The target was the CRISPR-associated endoribonuclease Cas2 from Methanobrevibacter woesei.

Target sequence: MNILIIFEMRFKQDTNILTGILDYYGFKKITETSYSTDLSNIEFKELKRKIKEKNIKKGFIMIIPLCKGCYNKIETIGKEILSENKWYVVL

Starting antibody Fv, numbered sequentially along each chain: VH: QVQLVQSGAEVKKPGASVKVSCKASGYTSDNLLYHWVRQAPGQGLEWMGRILFDFGLAKYAPRLQDRVTMTRDTSTSTVYMELSSLRSEDTAVYYCARGNNQYDEYWGQGTTVTVSS VL: DVVMTQSPLSLPVTLGQPASISCKSSQSLVRRFVREEVNWFQQRPGQSPRRLIYENSNRDSGVPDRFSGSGSGTDFTLKISRVEAEDVGVYYCMQQHGAPWTFGQGTRLEIK

A model of the two together, with the target as the first chain:
């Protein structure tokens, strides 16, 4: 299943902790505050437990599981404007 | 500034094991992802695997999976790489590295492991 | 495994001239919503590798702006706009698109 993580953290240390966990599980960065990967159900349960064990309190972490059909329906609108080879969303 | 200090050079015989240490020093954000990379003489770089320090979770390159073990000691801020059943082609400089694409990357000085009969 | 193939393997350059290093992957590194995950490393003689470029085109902290990365799909390039004496060394591309992470064979940059 595809997992989308969206987060906002007050402290850089908490961001480093979270992104370290996400990199371990093979997450890829979409934006500075959003990541996605494909995980098995077992890996997803493990991921959630590891994130909760860190007890991050100053910010939020949104964990969004998507079925394959829902993931494939995601549309991207916009053209890259921030740097070479980046894309952006225009709503 | 973060510094990664590795253990000293080692000479081993075929069939032996080697365990290389990599100690983080200086004040940093903690508990990041560590990687091990090796470089045979006159050759390029080979990724060996990674360890998530805080949980001691490791994933290895498939080619080395049955011979490599990565561990850590939280009390000393040290990661370890152990390679068993050594062969002459394992002669290399072994590097630890710390970081990811979101923050600065740090490399150890390298540890020369020589496997010869 | 994704194979990364660099060219040239040896690159003699005159000081102050541009240099260009190519890296080609054995498969497309395009992934939905993300940049191609290609990194570039410099290894000076007798030193550990140093990351120059991450995520195809982002310079790492403290890397001079004469270094730039670009490309897409299977074709990636590291450019040095004006080669300086301290640029001597071996340059590696690496993909993080899929495990195991793999490096190119390296390009040795030398001053003529």
């Amino acid at each position: 299943m595809n997992i989308l993580i969206i987060f906002e953290m007050r402290f850089k240390q908490d961001t480093n902790i979270l992104t370290g966990i996400l990199d371990y599980y093979g997450f890829k960065k979409i934006t500075e505050t959003s990541y996605s990967t494909d995980l098995s159900n077992i890996e997803f349960k493990e991921l959630k437990r590891k994130i909760k064990e860190k007890n991050i309190k100053k910010g939020f972490i949104m964990i969004i599981p998507l079925c394959k059909g829902c993931y494939n329906k995601i549309e991207t609108i916009g053209k890259e404007i921030l740097s070479e080879n980046k894309w952006y969303v225009v709503l | 500034q973060v510094q990664l200090v590795q253990s000293g050079a080692e000479v081993k015989k075929p069939g032996a094991s080697v365990k290389v240490s990599c100690k983080a020093s200086g004040y940093t954000s903690d508990n990041l992802l560590y990687h091990w990379v090796r470089q045979a003489p006159g050759q390029g770089l080979e990724w060996m695997g990674r360890i998530l320090f805080d949980f001691g979770l490791a994933k290895y390159a498939p080619r080395l999976q049955d011979r490599v073990t990565m561990t850590r000691d939280t009390s000393t801020s040290t990661v370890y790489m152990e390679l068993s059943s050594l062969r002459s082609e394992d002669t290399a400089v072994y590097y630890c590295a710390r970081g990811n694409n979101q923050y600065d990357e740090y490399w150890g000085q390298g540890t020369t492991v020589t496997v010869s009969s | 495994d994704v194979v990364m193939t660099q060219s040239p393997l040896s690159l003699p350059v005159t000081l102050g001239q541009p240099a260009s290093i190519s890296c080609k992957s054995s498969q497309s590194l395009v992934r939905r919503f993300v940049r191609e995950e290609v990194n570039w490393f410099q290894q000076r003689p007798g030193q550990s590798p140093r990351r120059l470029i991450y995520e195809n085109s982002n310079r790492d902290s403290g890397v001079p702006d004469r270094f730039s990365g670009s490309g897409s799909g299977t074709d990636f390039t590291l450019k040095i706009s004006r080669v300086e004496a301290e640029d001597v060394g071996v340059y590696y591309c690496m993909q993080q698109h899929g495990a195991p992470w793999t490096f190119g064979q390296g390009t040795r940059l030398e001053i003529k």

All structures and binding outcomes here were computed, not measured.

The first variant combined heavy-chain N31Y+L32Y with light-chain F33L. Heavy-chain N31 had no steady contact, L32 rested on target N16, and light-chain F33 lay against target I30, Y71 and I74. The variant was predicted to bind more strongly than the start and became the reference, the design on which further changes were built. Heavy-chain Y31 reached target Q13 and I17, Y32 added a hydrogen bond to target N16, and light-chain L33 kept the phenylalanine's partners. The tyrosines may have covered the target helix better, though no change was tested alone.

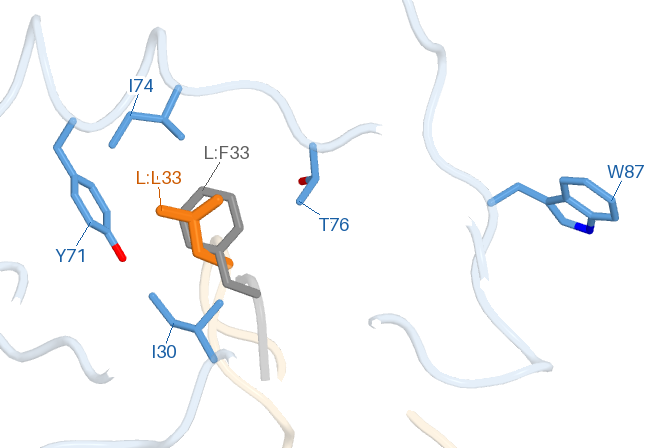
Light-chain F33L near target I30, Y71 and I74, with the old side chain gray, the new one orange and target residues blue. Dashes in these pictures mark polar contacts in a single prediction; the description keeps to bonds found in a majority of the models.

Heavy-chain A58T+Y103E changed two residues that only grazed the target, the alanine at target Y24 and the tyrosine at N16 and T19. Predicted affinity stood far below the reference's. No reliable pose emerged, and such light contacts did not explain the loss.

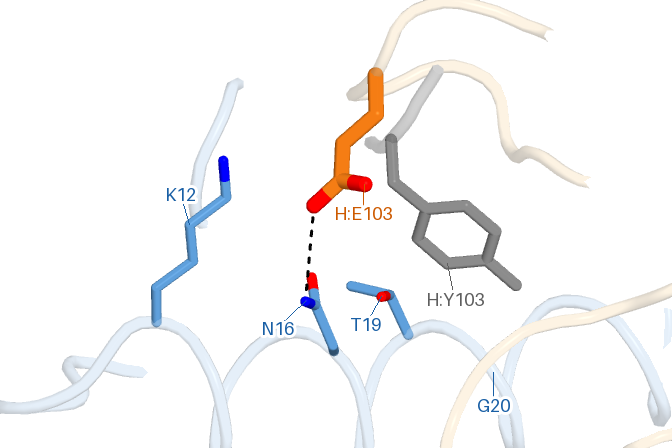
Heavy-chain Y103E near target N16 and T19.

Next came heavy-chain N100V with light-chain R32N+L33Y. The asparagine had hydrogen-bonded to target D23, the arginine to the backbone of target Y71, N72 and I74, and the leucine had covered the patch around target I30. These changes seemed to strongly disfavor complex formation in the model. The binder could not be placed with confidence. Possibly asparagine was too short to replace arginine, or the tyrosine hydroxyl suited the nonpolar patch poorly.

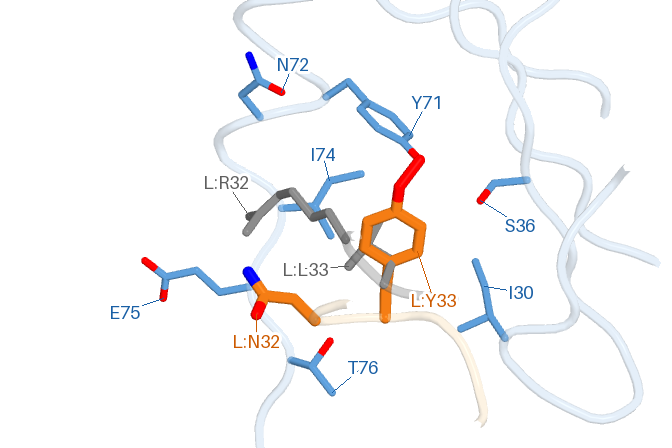
Light-chain R32N+L33Y near target I30, Y71, N72 and I74.

Heavy-chain R50I+L52T+N100K replaced an arginine bonded to the backbone of target Y24, a leucine against target G20, I21 and Y24, and the asparagine bonded to target D23. This was predicted to be a much weaker binder than the reference. Its pose was uncertain, but shrinking two side chains around target Y24 plausibly removed important support.

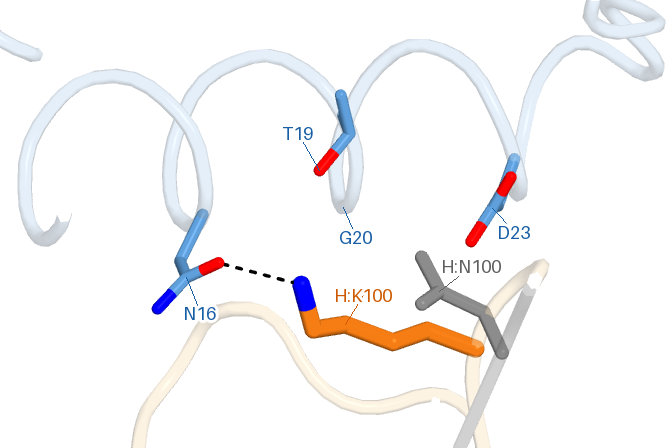
Heavy-chain N100K near target T19, G20 and D23.

In heavy-chain F55E+Y103E, the old phenylalanine had nestled among target I21, K50, E53 and K54, while the tyrosine had brushed N16 and T19. Computed affinity fell below the reference's. Heavy-chain E55 formed salt bridges with target K50 and K54, but lost I21 and sat near the like-charged E53. The ion pairs probably did not repay the loss of a ring against nonpolar surface.

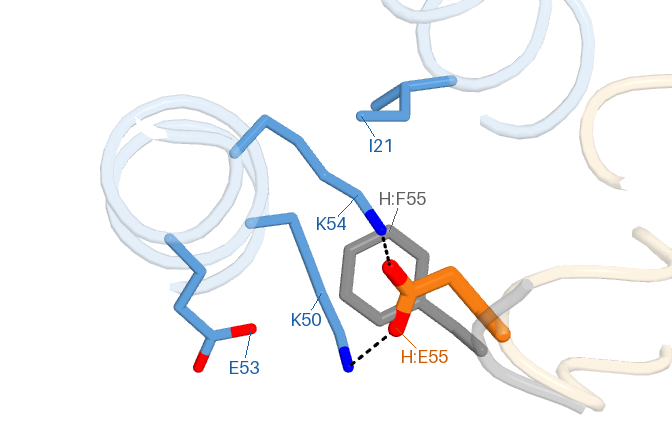
Heavy-chain F55E near target I21, K50, E53 and K54.

Heavy-chain F55Y+K59Y changed that same ring, along with a lysine that lay on target Y24 and bonded to its backbone. The pair was predicted to strongly disfavor complex formation. With no trustworthy pose, crowding by either tyrosine remained only a guess.

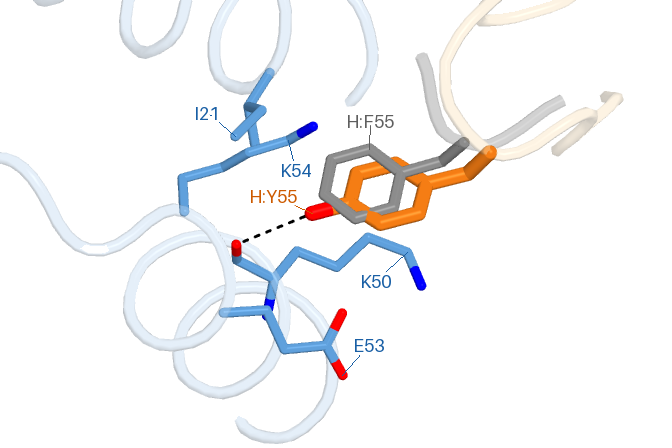
Heavy-chain F55Y near target I21, K50, E53 and K54.

Heavy-chain F55D with light-chain R32K replaced the ring on target I21 and the arginine holding the backbone of target Y71, N72 and I74. The modelled result was a far weaker binder. The aspartate paired with target K50 and bonded to Y24 and Y25, but approached E46, while the lysine kept most of the arginine's bonds. The pose shifted and heavy-chain L33, R50 and L52 each lost some packing, which may explain the large drop.

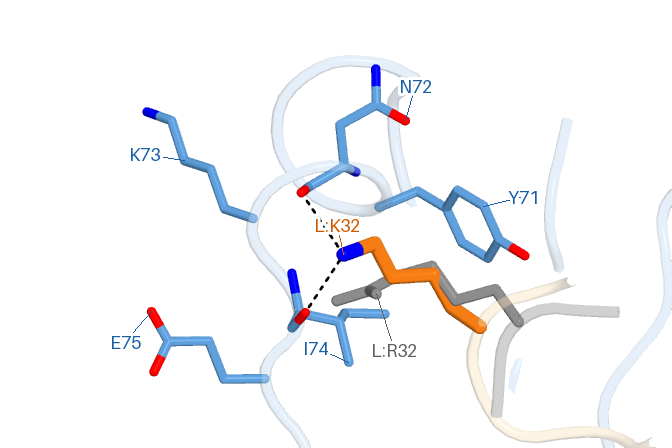
Light-chain R32K near target Y71, N72 and I74.

Heavy-chain A58S was paired with light-chain R35W. The alanine had skimmed target Y24, whereas the arginine had a backbone-to-backbone bond with target K29, a bond to the I30 backbone and a salt bridge with E32. Expected affinity stood far below the reference's, with no dependable pose. Tryptophan cannot make that salt bridge, which may have contributed.

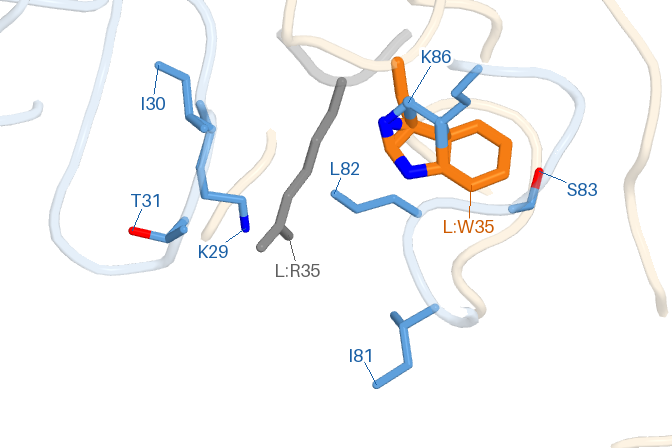
Light-chain R35W near target K29, I30 and T31.

Heavy-chain F55D with light-chain R32K+R35P altered the contacts around target I21, Y71 and K29, respectively. In the prediction, this strongly disfavored complex formation. No convincing pose was found. Proline lacks a backbone NH and restricts loop shape, so it may have disrupted the pairing with target K29 on top of the loss of the ring.

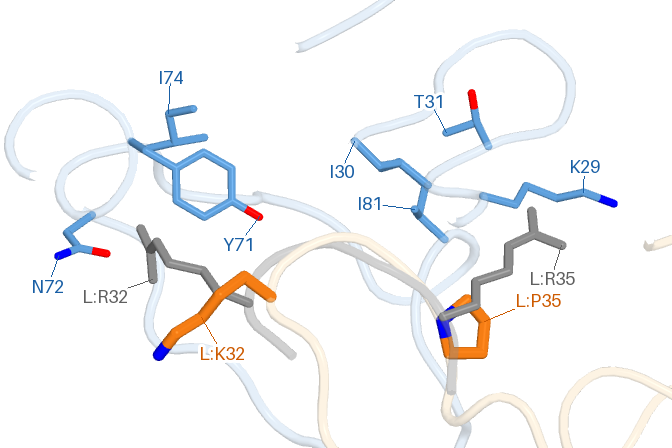
Light-chain R32K+R35P laid onto the reference pose, near target K29, I30, Y71 and I74.

Another variant joined light-chain R35P to heavy-chain Y31N, removing the arginine along target K29 to E32 and the tyrosine on target Q13 and I17. It was predicted to bind far more weakly and could not be reliably positioned. Proline was again a suspect, though lost tyrosine packing could also have mattered.

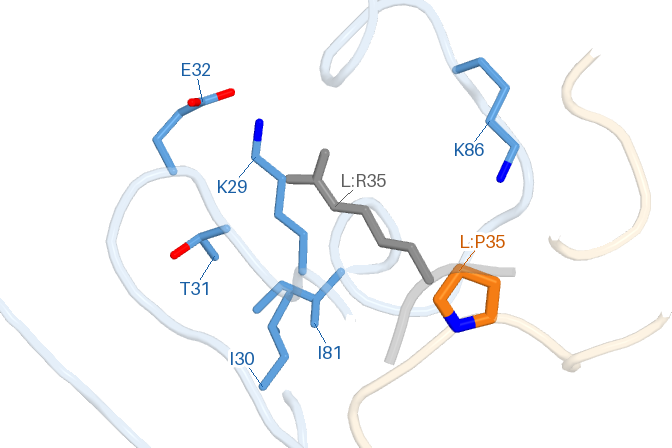
Light-chain R35P near target K29, I30 and E32.

Heavy-chain Y32R with light-chain Q96N changed a tyrosine hydrogen-bonded to target N16 and a glutamine whose backbone bonded to target K28. Predicted affinity rose above the reference's, making this the new reference. The asparagine kept the backbone bond, and the arginine had no steady partner. The pose shifted, bringing heavy-chain D30 onto target I17 and heavy-chain Y31 onto target T19 and G20, while some hydrogen bonds elsewhere were lost. The gain may have come from this reseating, since the new residues' own contacts did not explain it.

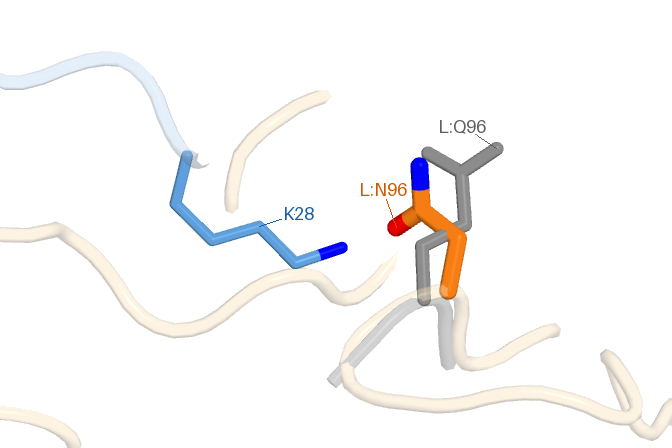
Light-chain Q96N near target K28.

Heavy-chain F55E was then combined with light-chain V30G+H97L. The phenylalanine still lay against target I21, K50, E53 and K54, the valine had no stable contact, and the histidine grazed target K28. The set seemed to disfavor the modelled complex. In a shifted pose, the glutamate bridged to target K50 and K54, and neither light-chain replacement gained a contact. Lost ring packing was again a likely cost.

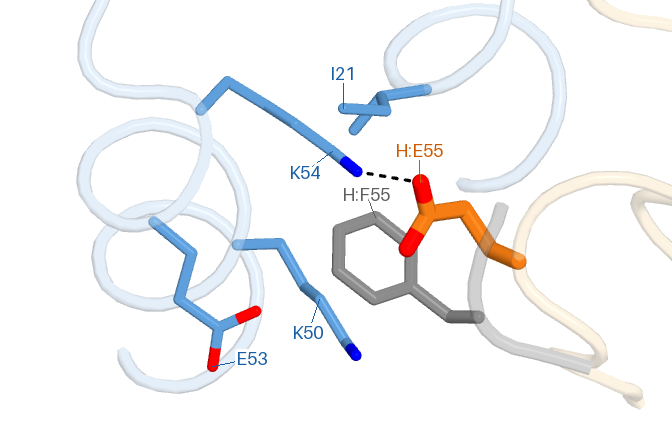
Heavy-chain F55E beside target I21, K50, E53 and K54.

Heavy-chain S29H+Y103Q changed two neighbors of target N16, which the serine brushed and the tyrosine now both leaned on and hydrogen-bonded. The variant was predicted to be a much weaker binder. Histidine only skimmed target Q13 and N16, and glutamine hardly reached N16. Heavy-chain D30 and Y31 also lost some packing, suggesting a looser hold on this helix.

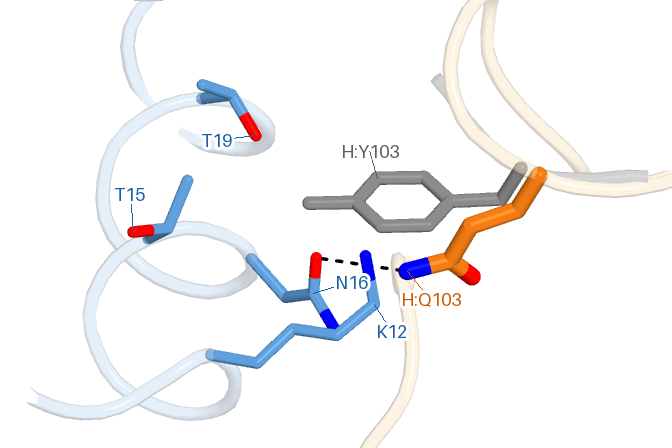
Heavy-chain Y103Q near target T15, N16 and T19.

Heavy-chain N100K with light-chain N58K replaced two asparagines, the first bonded to target D23 and the second without a steady partner. Computed affinity stood above the reference's, and this variant became the reference. Heavy-chain K100 only grazed target N16, while light-chain K58 settled against target S83. The pose shifted, and light-chain R32 regained its bonds to target Y71, so better light-chain seating may have helped. The result also suggested that N100K alone had not caused the earlier loss with heavy-chain R50I+L52T+N100K.

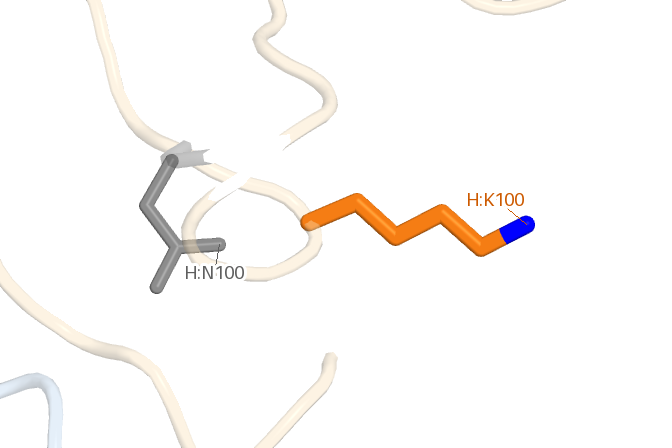
Heavy-chain N100K, with the earlier binder laid onto the variant's pose and no target residue near enough to draw.

Heavy-chain F55E with light-chain R32K replaced the ring on target I21 and the arginine bonded to target Y71, N72 and I74. Relative to the reference, the pair was predicted to disfavor complex formation. The lysine kept most of those bonds, and the glutamate again bridged to target K50 and K54 beside E53. Heavy-chain D30 and Y31 lost some helix contacts, so poorer packing and charge repulsion were plausible causes.

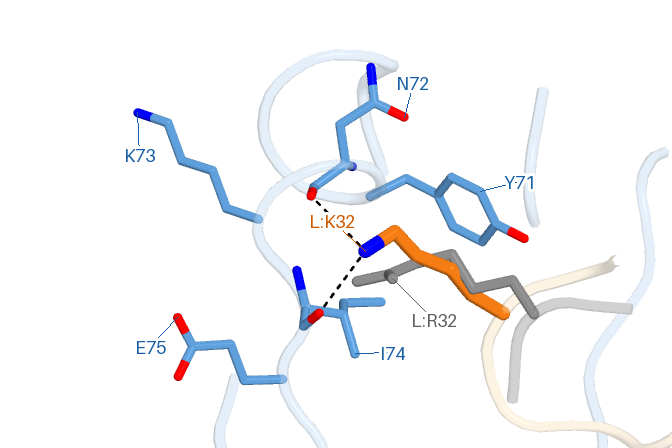
Light-chain R32K beside target Y71, N72 and I74.

Heavy-chain F55E with light-chain R32K+V34T changed the same two residues plus a valine resting on target K28 and K29. The variant was predicted to bind more weakly than the reference. In a shifted pose, the threonine touched target K28 and I30, the lysine still bonded to target N72 and I74, and the glutamate had the same charged neighbors. Threonine apparently did not offset the other two changes.

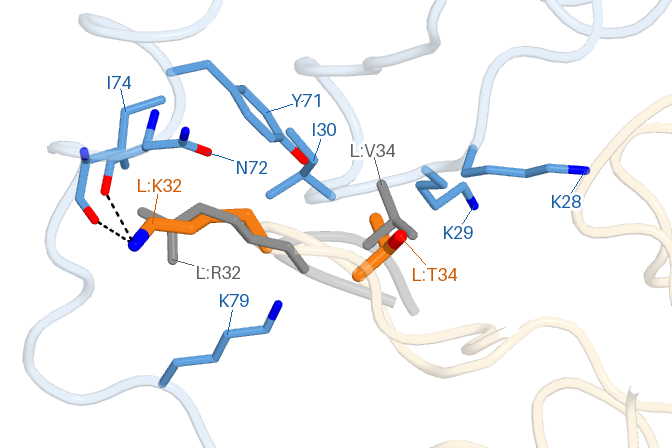
Light-chain R32K+V34T near target K28, I30, Y71 and I74.

The best design carried heavy-chain N31Y+L32R+N100K and light-chain F33L+N58K+Q96N. It had a confidently modelled interface and was predicted to bind far better than the start.

Final sequence: VH: QVQLVQSGAEVKKPGASVKVSCKASGYTSDYRLYHWVRQAPGQGLEWMGRILFDFGLAKYAPRLQDRVTMTRDTSTSTVYMELSSLRSEDTAVYYCARGKNQYDEYWGQGTTVTVSS VL: DVVMTQSPLSLPVTLGQPASISCKSSQSLVRRLVREEVNWFQQRPGQSPRRLIYENSKRDSGVPDRFSGSGSGTDFTLKISRVEAEDVGVYYCMQNHGAPWTFGQGTRLEIK

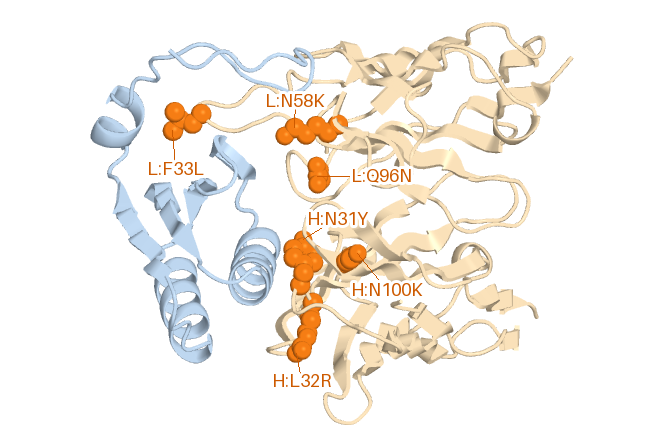
The whole final complex, with the target pale blue, the binder pale orange and side chains that differ from the start as orange spheres.

On the heavy chain, the predictions favored nonpolar cover for the target's helices. That meant phenylalanine at 55 against target I21, K50 and K54, tyrosine at 31 along target N16 to D23, and leucines at 33, 52 and 57 around target Y24. Heavy-chain R50 added a bond to the backbone of target Y24, and heavy-chain D54 paired with target K54.

On the light chain, they favored arginine at 32 for the backbone of target Y71, N72 and I74, nonpolar residues at 33 and 34, and arginine at 35 along target K29 to E32. Glutamates at 37 and 55 met target K28 and K29.

The predictions went against every variant that put an acid or tyrosine at heavy-chain 55, even when salt bridges formed. They also disfavored those with proline or tryptophan at light-chain 35, or with heavy-chain A58 or Y103 replaced. Those changes always came with others, so they are patterns to be wary of rather than isolated effects.